Side-chain swaps in an antibody against a bacterial deaminase domain protein

The target is a bacterial CMP/dCMP-type deaminase domain-containing protein: MDEIQQYTALISEIIKKQSVILGPEIAILKARSVNGLMVDNDGKVTGVGNNPKETLQSLVDQYVELSGQIVKNALGSIFAKYPNITINK

The starting antibody Fv, with its heavy chain (HC) and light chain (LC) each numbered sequentially, is: VH: EVQLVESGGGLVQPGGSLRLSCAASGFTFSVFEMNWVRQAPGKGLEWVGQIFSSGASYTTHYAESVKGRFTISRDDSKNSLYLQMNSLKTEDTAVYYCARLGGLFEEEEEYWGQGTTVTVSS VL: DIVMTQTPLSLSVTPGQPASISCKSSQSLLFRGRHTFLNWVLQKPGQSPQRLIYEVSNRDSGVPDRFSGSGSGTDFTLKISRVEAEDVGVYYCMQLLNLYTFGQGTKLEIK

All structures and outcomes here are computed rather than measured, with each effect coming from a comparison of how the predicted interfaces score.

The first variant swaps LC R34Y and scores far below the starting design, our initial reference. In CDR-L1, the arginine hydrogen bonds to the backbone of target V20 and rests against target L22 and G23. A stiff tyrosine ring may be unable to reproduce that reach, although the variant has no reliable pose in which to check.

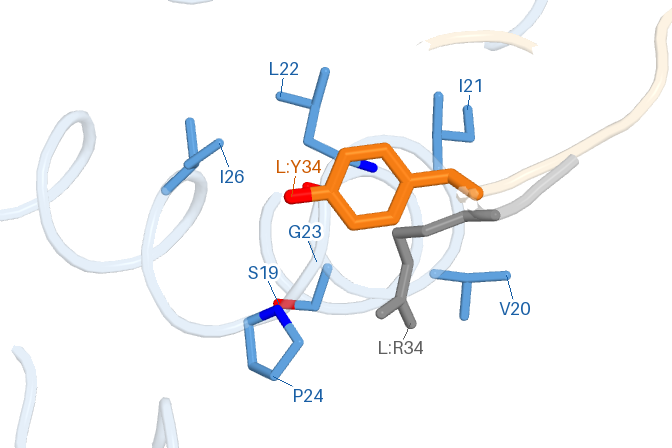
LC R34Y laid onto the earlier design's pose near target V20, L22 and G23, with the old side chain gray, the new one orange and target residues blue. Only one of the repeated predictions is pictured each time, with dashes for its possible hydrogen bonds; the discussion ignores those that don't recur across predictions.

With HC V31H, predicted affinity falls sharply. This CDR-H1 valine sits against target G76, F79 and A80, a nonpolar stretch of helix whose glycine and alanine let a partner come close. Histidine is larger and more polar, and probably fits that surface poorly. The antibody can no longer be placed with confidence.

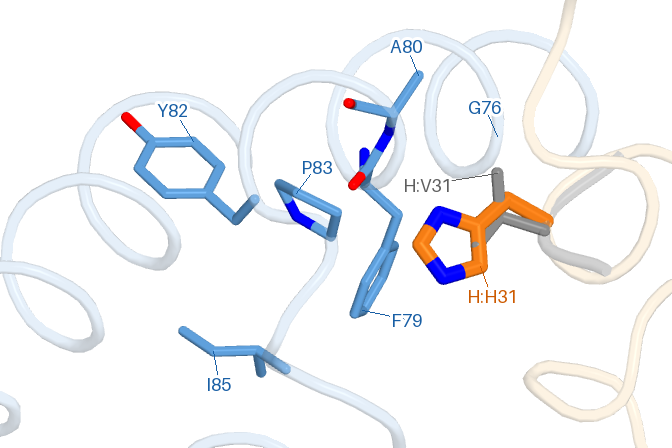
HC V31H beside target G76, F79 and A80.

Combining HC F32Y, HC E107G and LC F31Y gives a variant that scores far below the reference. Originally, HC F32 lies on target G76, S77 and A80, HC E107 forms a salt bridge with target K17, and LC F31 touches target I21, L22 and I70. The swaps add a hydroxyl to each ring and remove a charge. Any of these could be costly, and the uncertain pose does not tell them apart.

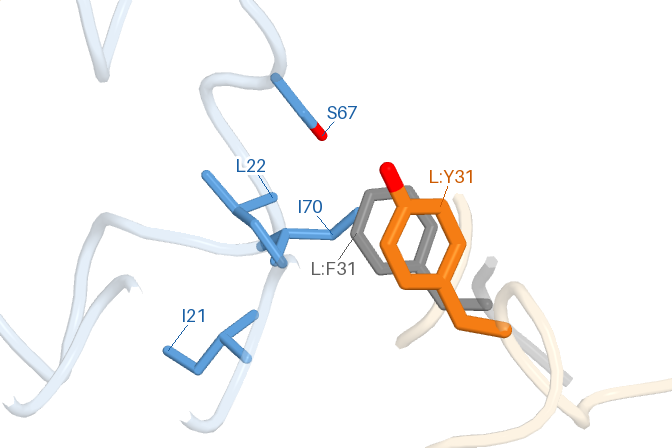
LC F31Y among target I21, L22, S67 and I70.

The next variant carries HC F105L, HC E107D and LC H35I, and predicted affinity rises. In CDR-H3, HC F105 covers target K17, V20 and I21, whereas leucine reaches only K17. The shorter acid at HC 107 keeps its salt bridge to that lysine. In CDR-L1, isoleucine retains the histidine's contact with target I21 but gives up both the packing and the backbone hydrogen bond at target V20. LC R34 also loses its hydrogen bond to V20.

These losses do not explain the gain. Isoleucine may suit the nonpolar surface, or aspartate may hold its charge more steadily, but neither is tested alone. This variant becomes the reference, with all three swaps carried forward.

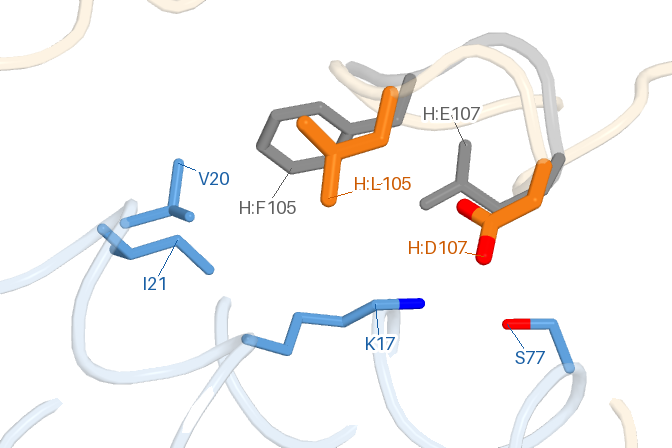
HC F105L and HC E107D with target K17, V20, I21 and S77.

Against this reference, HC V31S, HC Q50S and LC F31N together score much lower. Serine replaces the valine on target G76, F79 and A80, and asparagine replaces the ring on target I21, L22 and I70. HC Q50, in CDR-H2, only grazes target Q69 and N73. Putting small polar groups on two hydrophobic patches seems the likeliest problem, though no dependable pose emerges to confirm it.

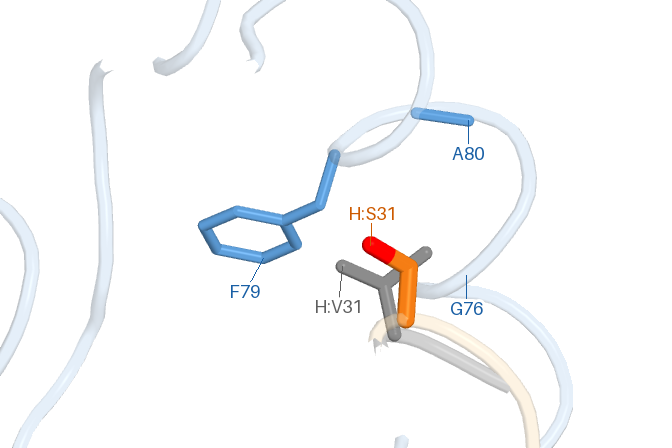
HC V31S laid onto the earlier design's pose beside target G76, F79 and A80.

When HC V31N, LC R32M and LC F37L come together, predicted affinity falls steeply. Asparagine brings a polar amide to the valine's patch around target F79. In CDR-L1, methionine removes the charge of an arginine that here leans on target L66, and leucine replaces the ring against target I70. The complex becomes uncertain, and the loss cannot be assigned to any one swap.

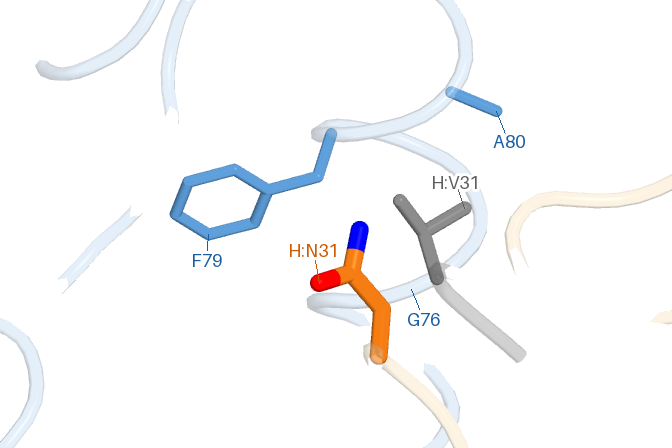
HC V31N facing target G76, F79 and A80.

HC E33Q scores about level with the reference. This CDR-H1 glutamate only brushes target N73, and glutamine does the same. The two are similar in shape, so the result suggests that the negative charge matters little here. The swap is not carried forward.

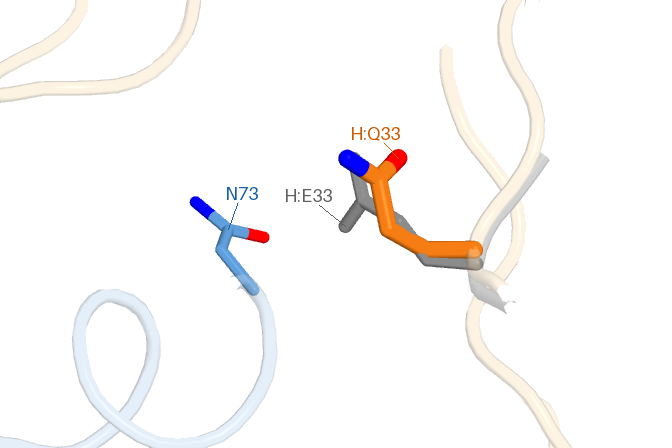
HC E33Q next to target N73.

LC R34Y returns, now on the current reference, and scores below it. Here the arginine touches only target G23. Tyrosine spreads across target V20, L22, G23 and P24, and HC L105 picks up a contact with target V20, so the contacts alone do not account for the decline. Since tyrosine loses in both backgrounds, arginine's charge or flexibility may be worth more at this site than broader packing.

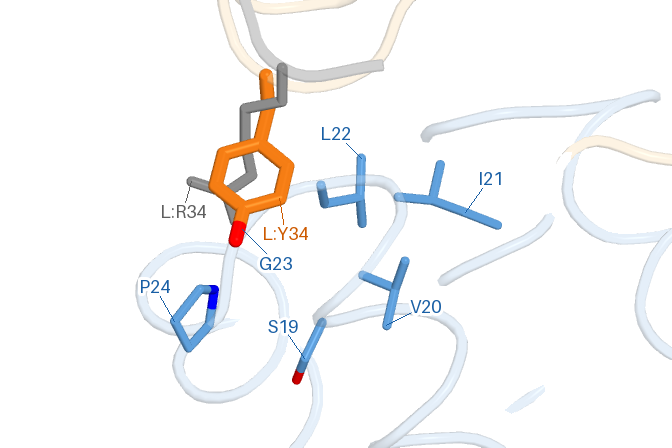
LC R34Y alongside target V20, L22, G23 and P24.

The single swap HC D107A makes predicted affinity fall a long way. Aspartate pairs with target K17, while alanine has no charge to offer, and the variant lacks a trustworthy pose. The neighboring HC E108 also pairs with that lysine in the reference, but apparently cannot compensate. With both glutamate and aspartate forming the bridge from HC 107, the acid group looks like the important feature.

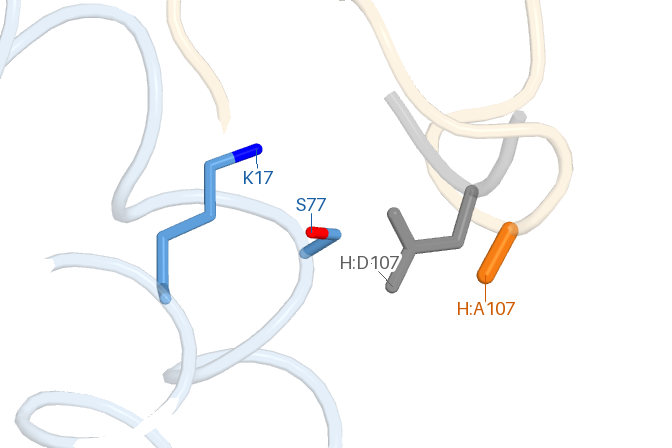
HC D107A near target K17 and S77.

A variant with LC F37H scores far below the reference. The phenylalanine presses against target I70, and with histidine in its place the binding pose is unresolved. Histidine keeps a flat ring, but a smaller one with nitrogens that favor hydrogen bonding. An isoleucine side chain offers them no partner, which suggests that this position needs hydrophobicity as well as shape.

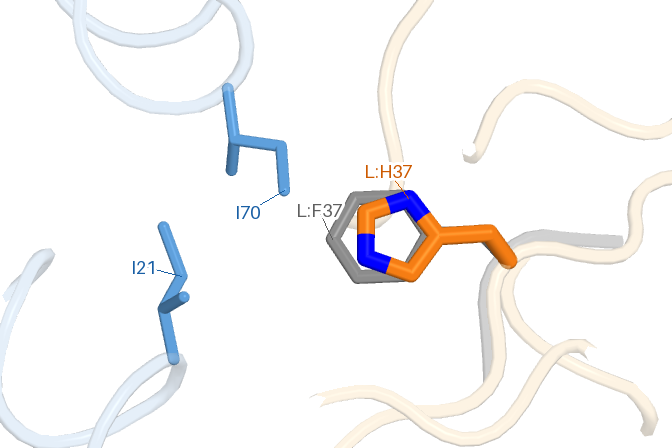
LC F37H with target I21 and I70.

LC R34F, LC L97H and LC Y100P arrive together, and predicted affinity falls heavily. In the reference, LC R34 meets target G23, while the CDR-L3 residues L97 and Y100 only skim target I70 and N73, respectively. Losing the arginine, adding polarity near I70 or reshaping the loop with proline could each contribute. The predicted complex is too uncertain to distinguish these possibilities.

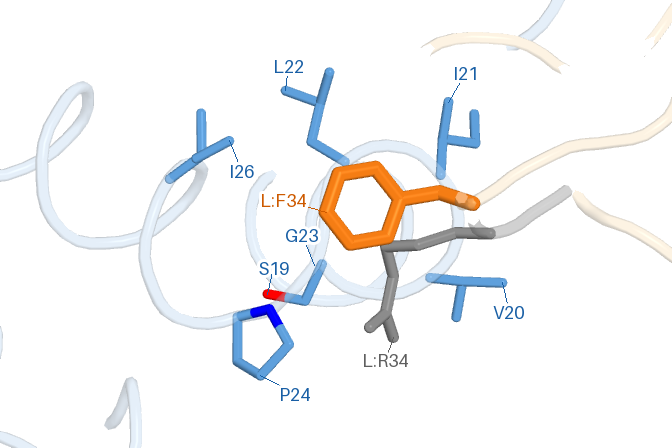
LC R34F laid onto the earlier design's pose near target V20, L22, G23 and P24.

Swapping HC S54V, HC D107W and HC E108W leaves the design scoring far below the reference. HC S54, in CDR-H2, makes only marginal contact with target I87, but both CDR-H3 acids form salt bridges with target K17. Two bulky, neutral tryptophans remove that pairing and may crowd the loop. This reading agrees with the alanine result at HC 107, though the swaps are not separated and no clear pose remains.

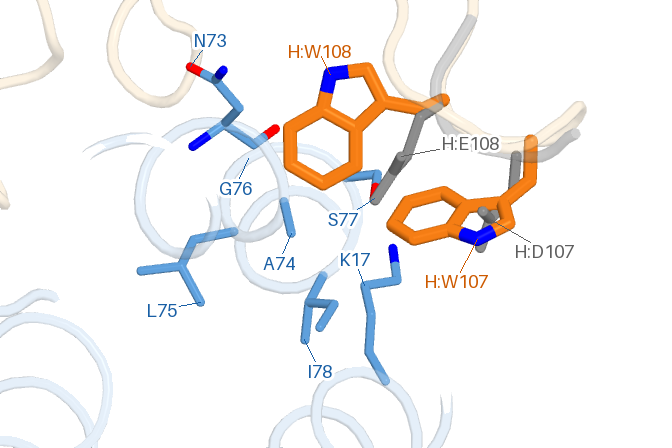
HC D107W and HC E108W laid onto the earlier design's pose around target K17, N73 and S77.

With HC S57M, LC R34H and LC L97E, predicted affinity again falls sharply. HC S57 lies at the fringe of the interface by target K89, LC R34 rests on target G23, and LC L97 just reaches target I70. Histidine is shorter than arginine and mostly neutral, while glutamate brings a charge close to a hydrophobic residue. Either could hurt, but without a reliable pose the cause stays open.

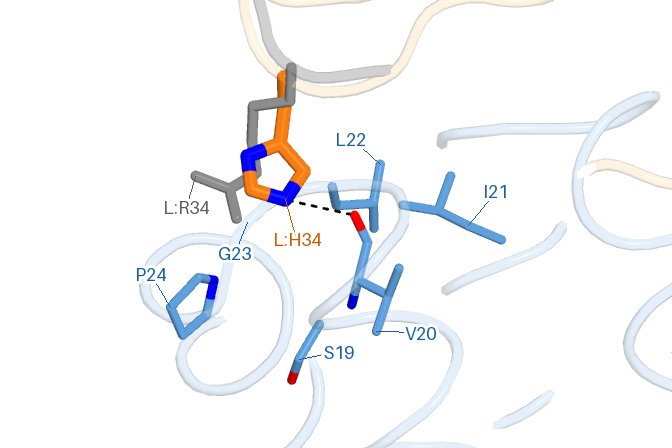
LC R34H beside target V20, L22, G23 and P24.

HC L105F, a return to the starting residue, scores above the reference. Leucine touches only target K17, whereas phenylalanine spans K17, V20 and I21. The light chain responds too: LC R32 regains target L22, and LC R34 recovers its hydrogen bond to the backbone of target V20. The larger ring plausibly seats this helix better against both chains.

This also suggests that the earlier gain came from HC E107D, LC H35I or both, in spite of the leucine. Those two swaps stay in the new reference, along with HC F105.

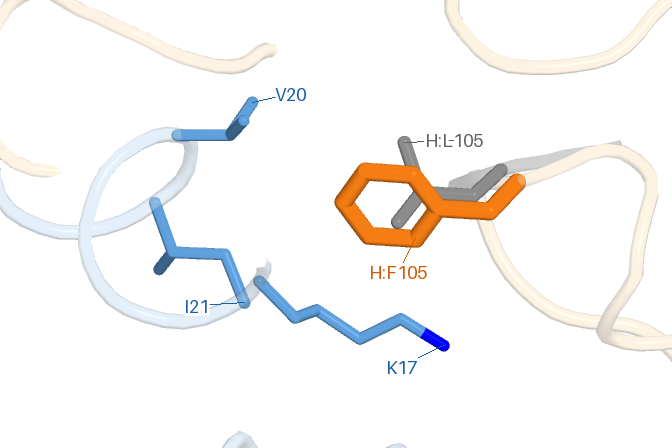
HC L105F against target K17, V20 and I21.

Predicted affinity falls with LC R32Q. The arginine lies against target L22, while glutamine makes only glancing contact with target I21 and L22. Arginine has a long hydrocarbon stem that can pack on a leucine, and the shorter glutamine probably cannot cover the same surface. The reference keeps its arginine.

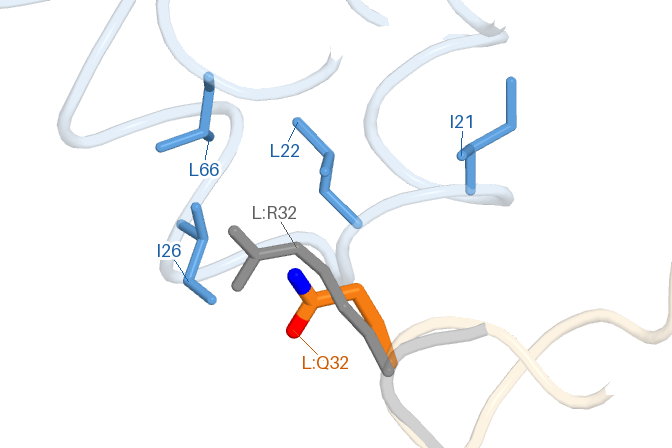
LC R32Q near target I21, L22, I26 and L66.

The variant with HC A56F scores far above the reference. In CDR-H2, alanine touches only target K72. Phenylalanine keeps that contact and extends to target V60, L75 and I87. These nonpolar side chains appear to form a pocket that a methyl group leaves mostly empty, and burying a ring there is a likely source of the gain. The swap is kept.

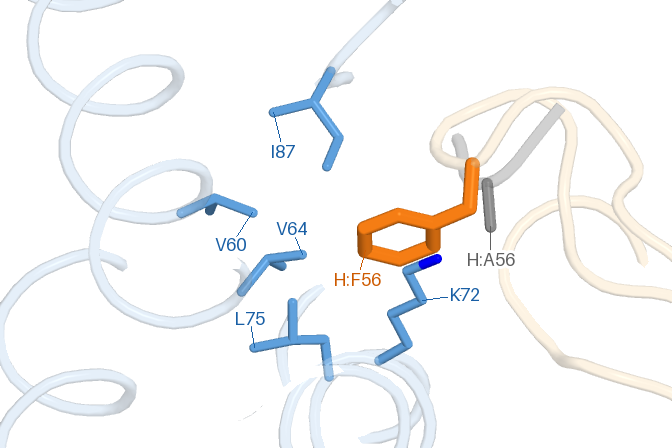
HC A56F among target V60, V64, K72, L75 and I87.

That variant is the best overall. It differs from the start by HC A56F, HC E107D and LC H35I, scores far above it, and has a confidently predicted interface. Its sequence is: VH: EVQLVESGGGLVQPGGSLRLSCAASGFTFSVFEMNWVRQAPGKGLEWVGQIFSSGFSYTTHYAESVKGRFTISRDDSKNSLYLQMNSLKTEDTAVYYCARLGGLFEDEEEYWGQGTTVTVSS VL: DIVMTQTPLSLSVTPGQPASISCKSSQSLLFRGRITFLNWVLQKPGQSPQRLIYEVSNRDSGVPDRFSGSGSGTDFTLKISRVEAEDVGVYYCMQLLNLYTFGQGTKLEIK

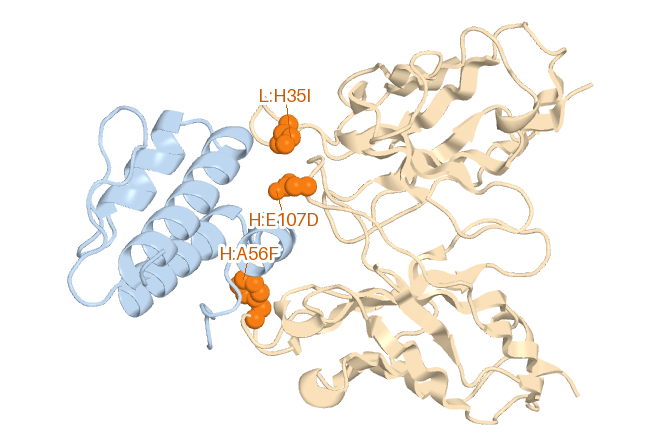
The whole final complex, with the target pale blue, the binder pale orange, and HC A56F, HC E107D and LC H35I as orange spheres.

For this target, the predictions favor well-fitted hydrophobic side chains supported by a few specific polar contacts. On the heavy chain, single swaps support phenylalanine at HC 56, reaching target V60, L75 and I87, and at HC 105, covering target K17, V20 and I21. A compact valine suits HC 31, opposite target G76, F79 and A80. HC F32 shares that helix surface and HC F52 lies on target Q69 and K72, though neither is tested alone. Acids at HC 107 and HC 108 pair with target K17, with the clearest evidence at 107.

On the light chain, the favored design sets nonpolar F31, I35 and F37 against the patch formed by target I21 and I70. It keeps arginine at LC 32 to reach target L22 and L66, and at LC 34 to hydrogen bond with the backbone of target S19 and V20.

The predictions argue against histidine at HC 31 or LC 37, removing the acid at HC 107, glutamine at LC 32 and tyrosine at LC 34. An added aromatic ring raises predicted affinity where it extends an existing nonpolar contact, as at HC 56 and HC 105, but lowers it at LC 34, even when it touches more of the target.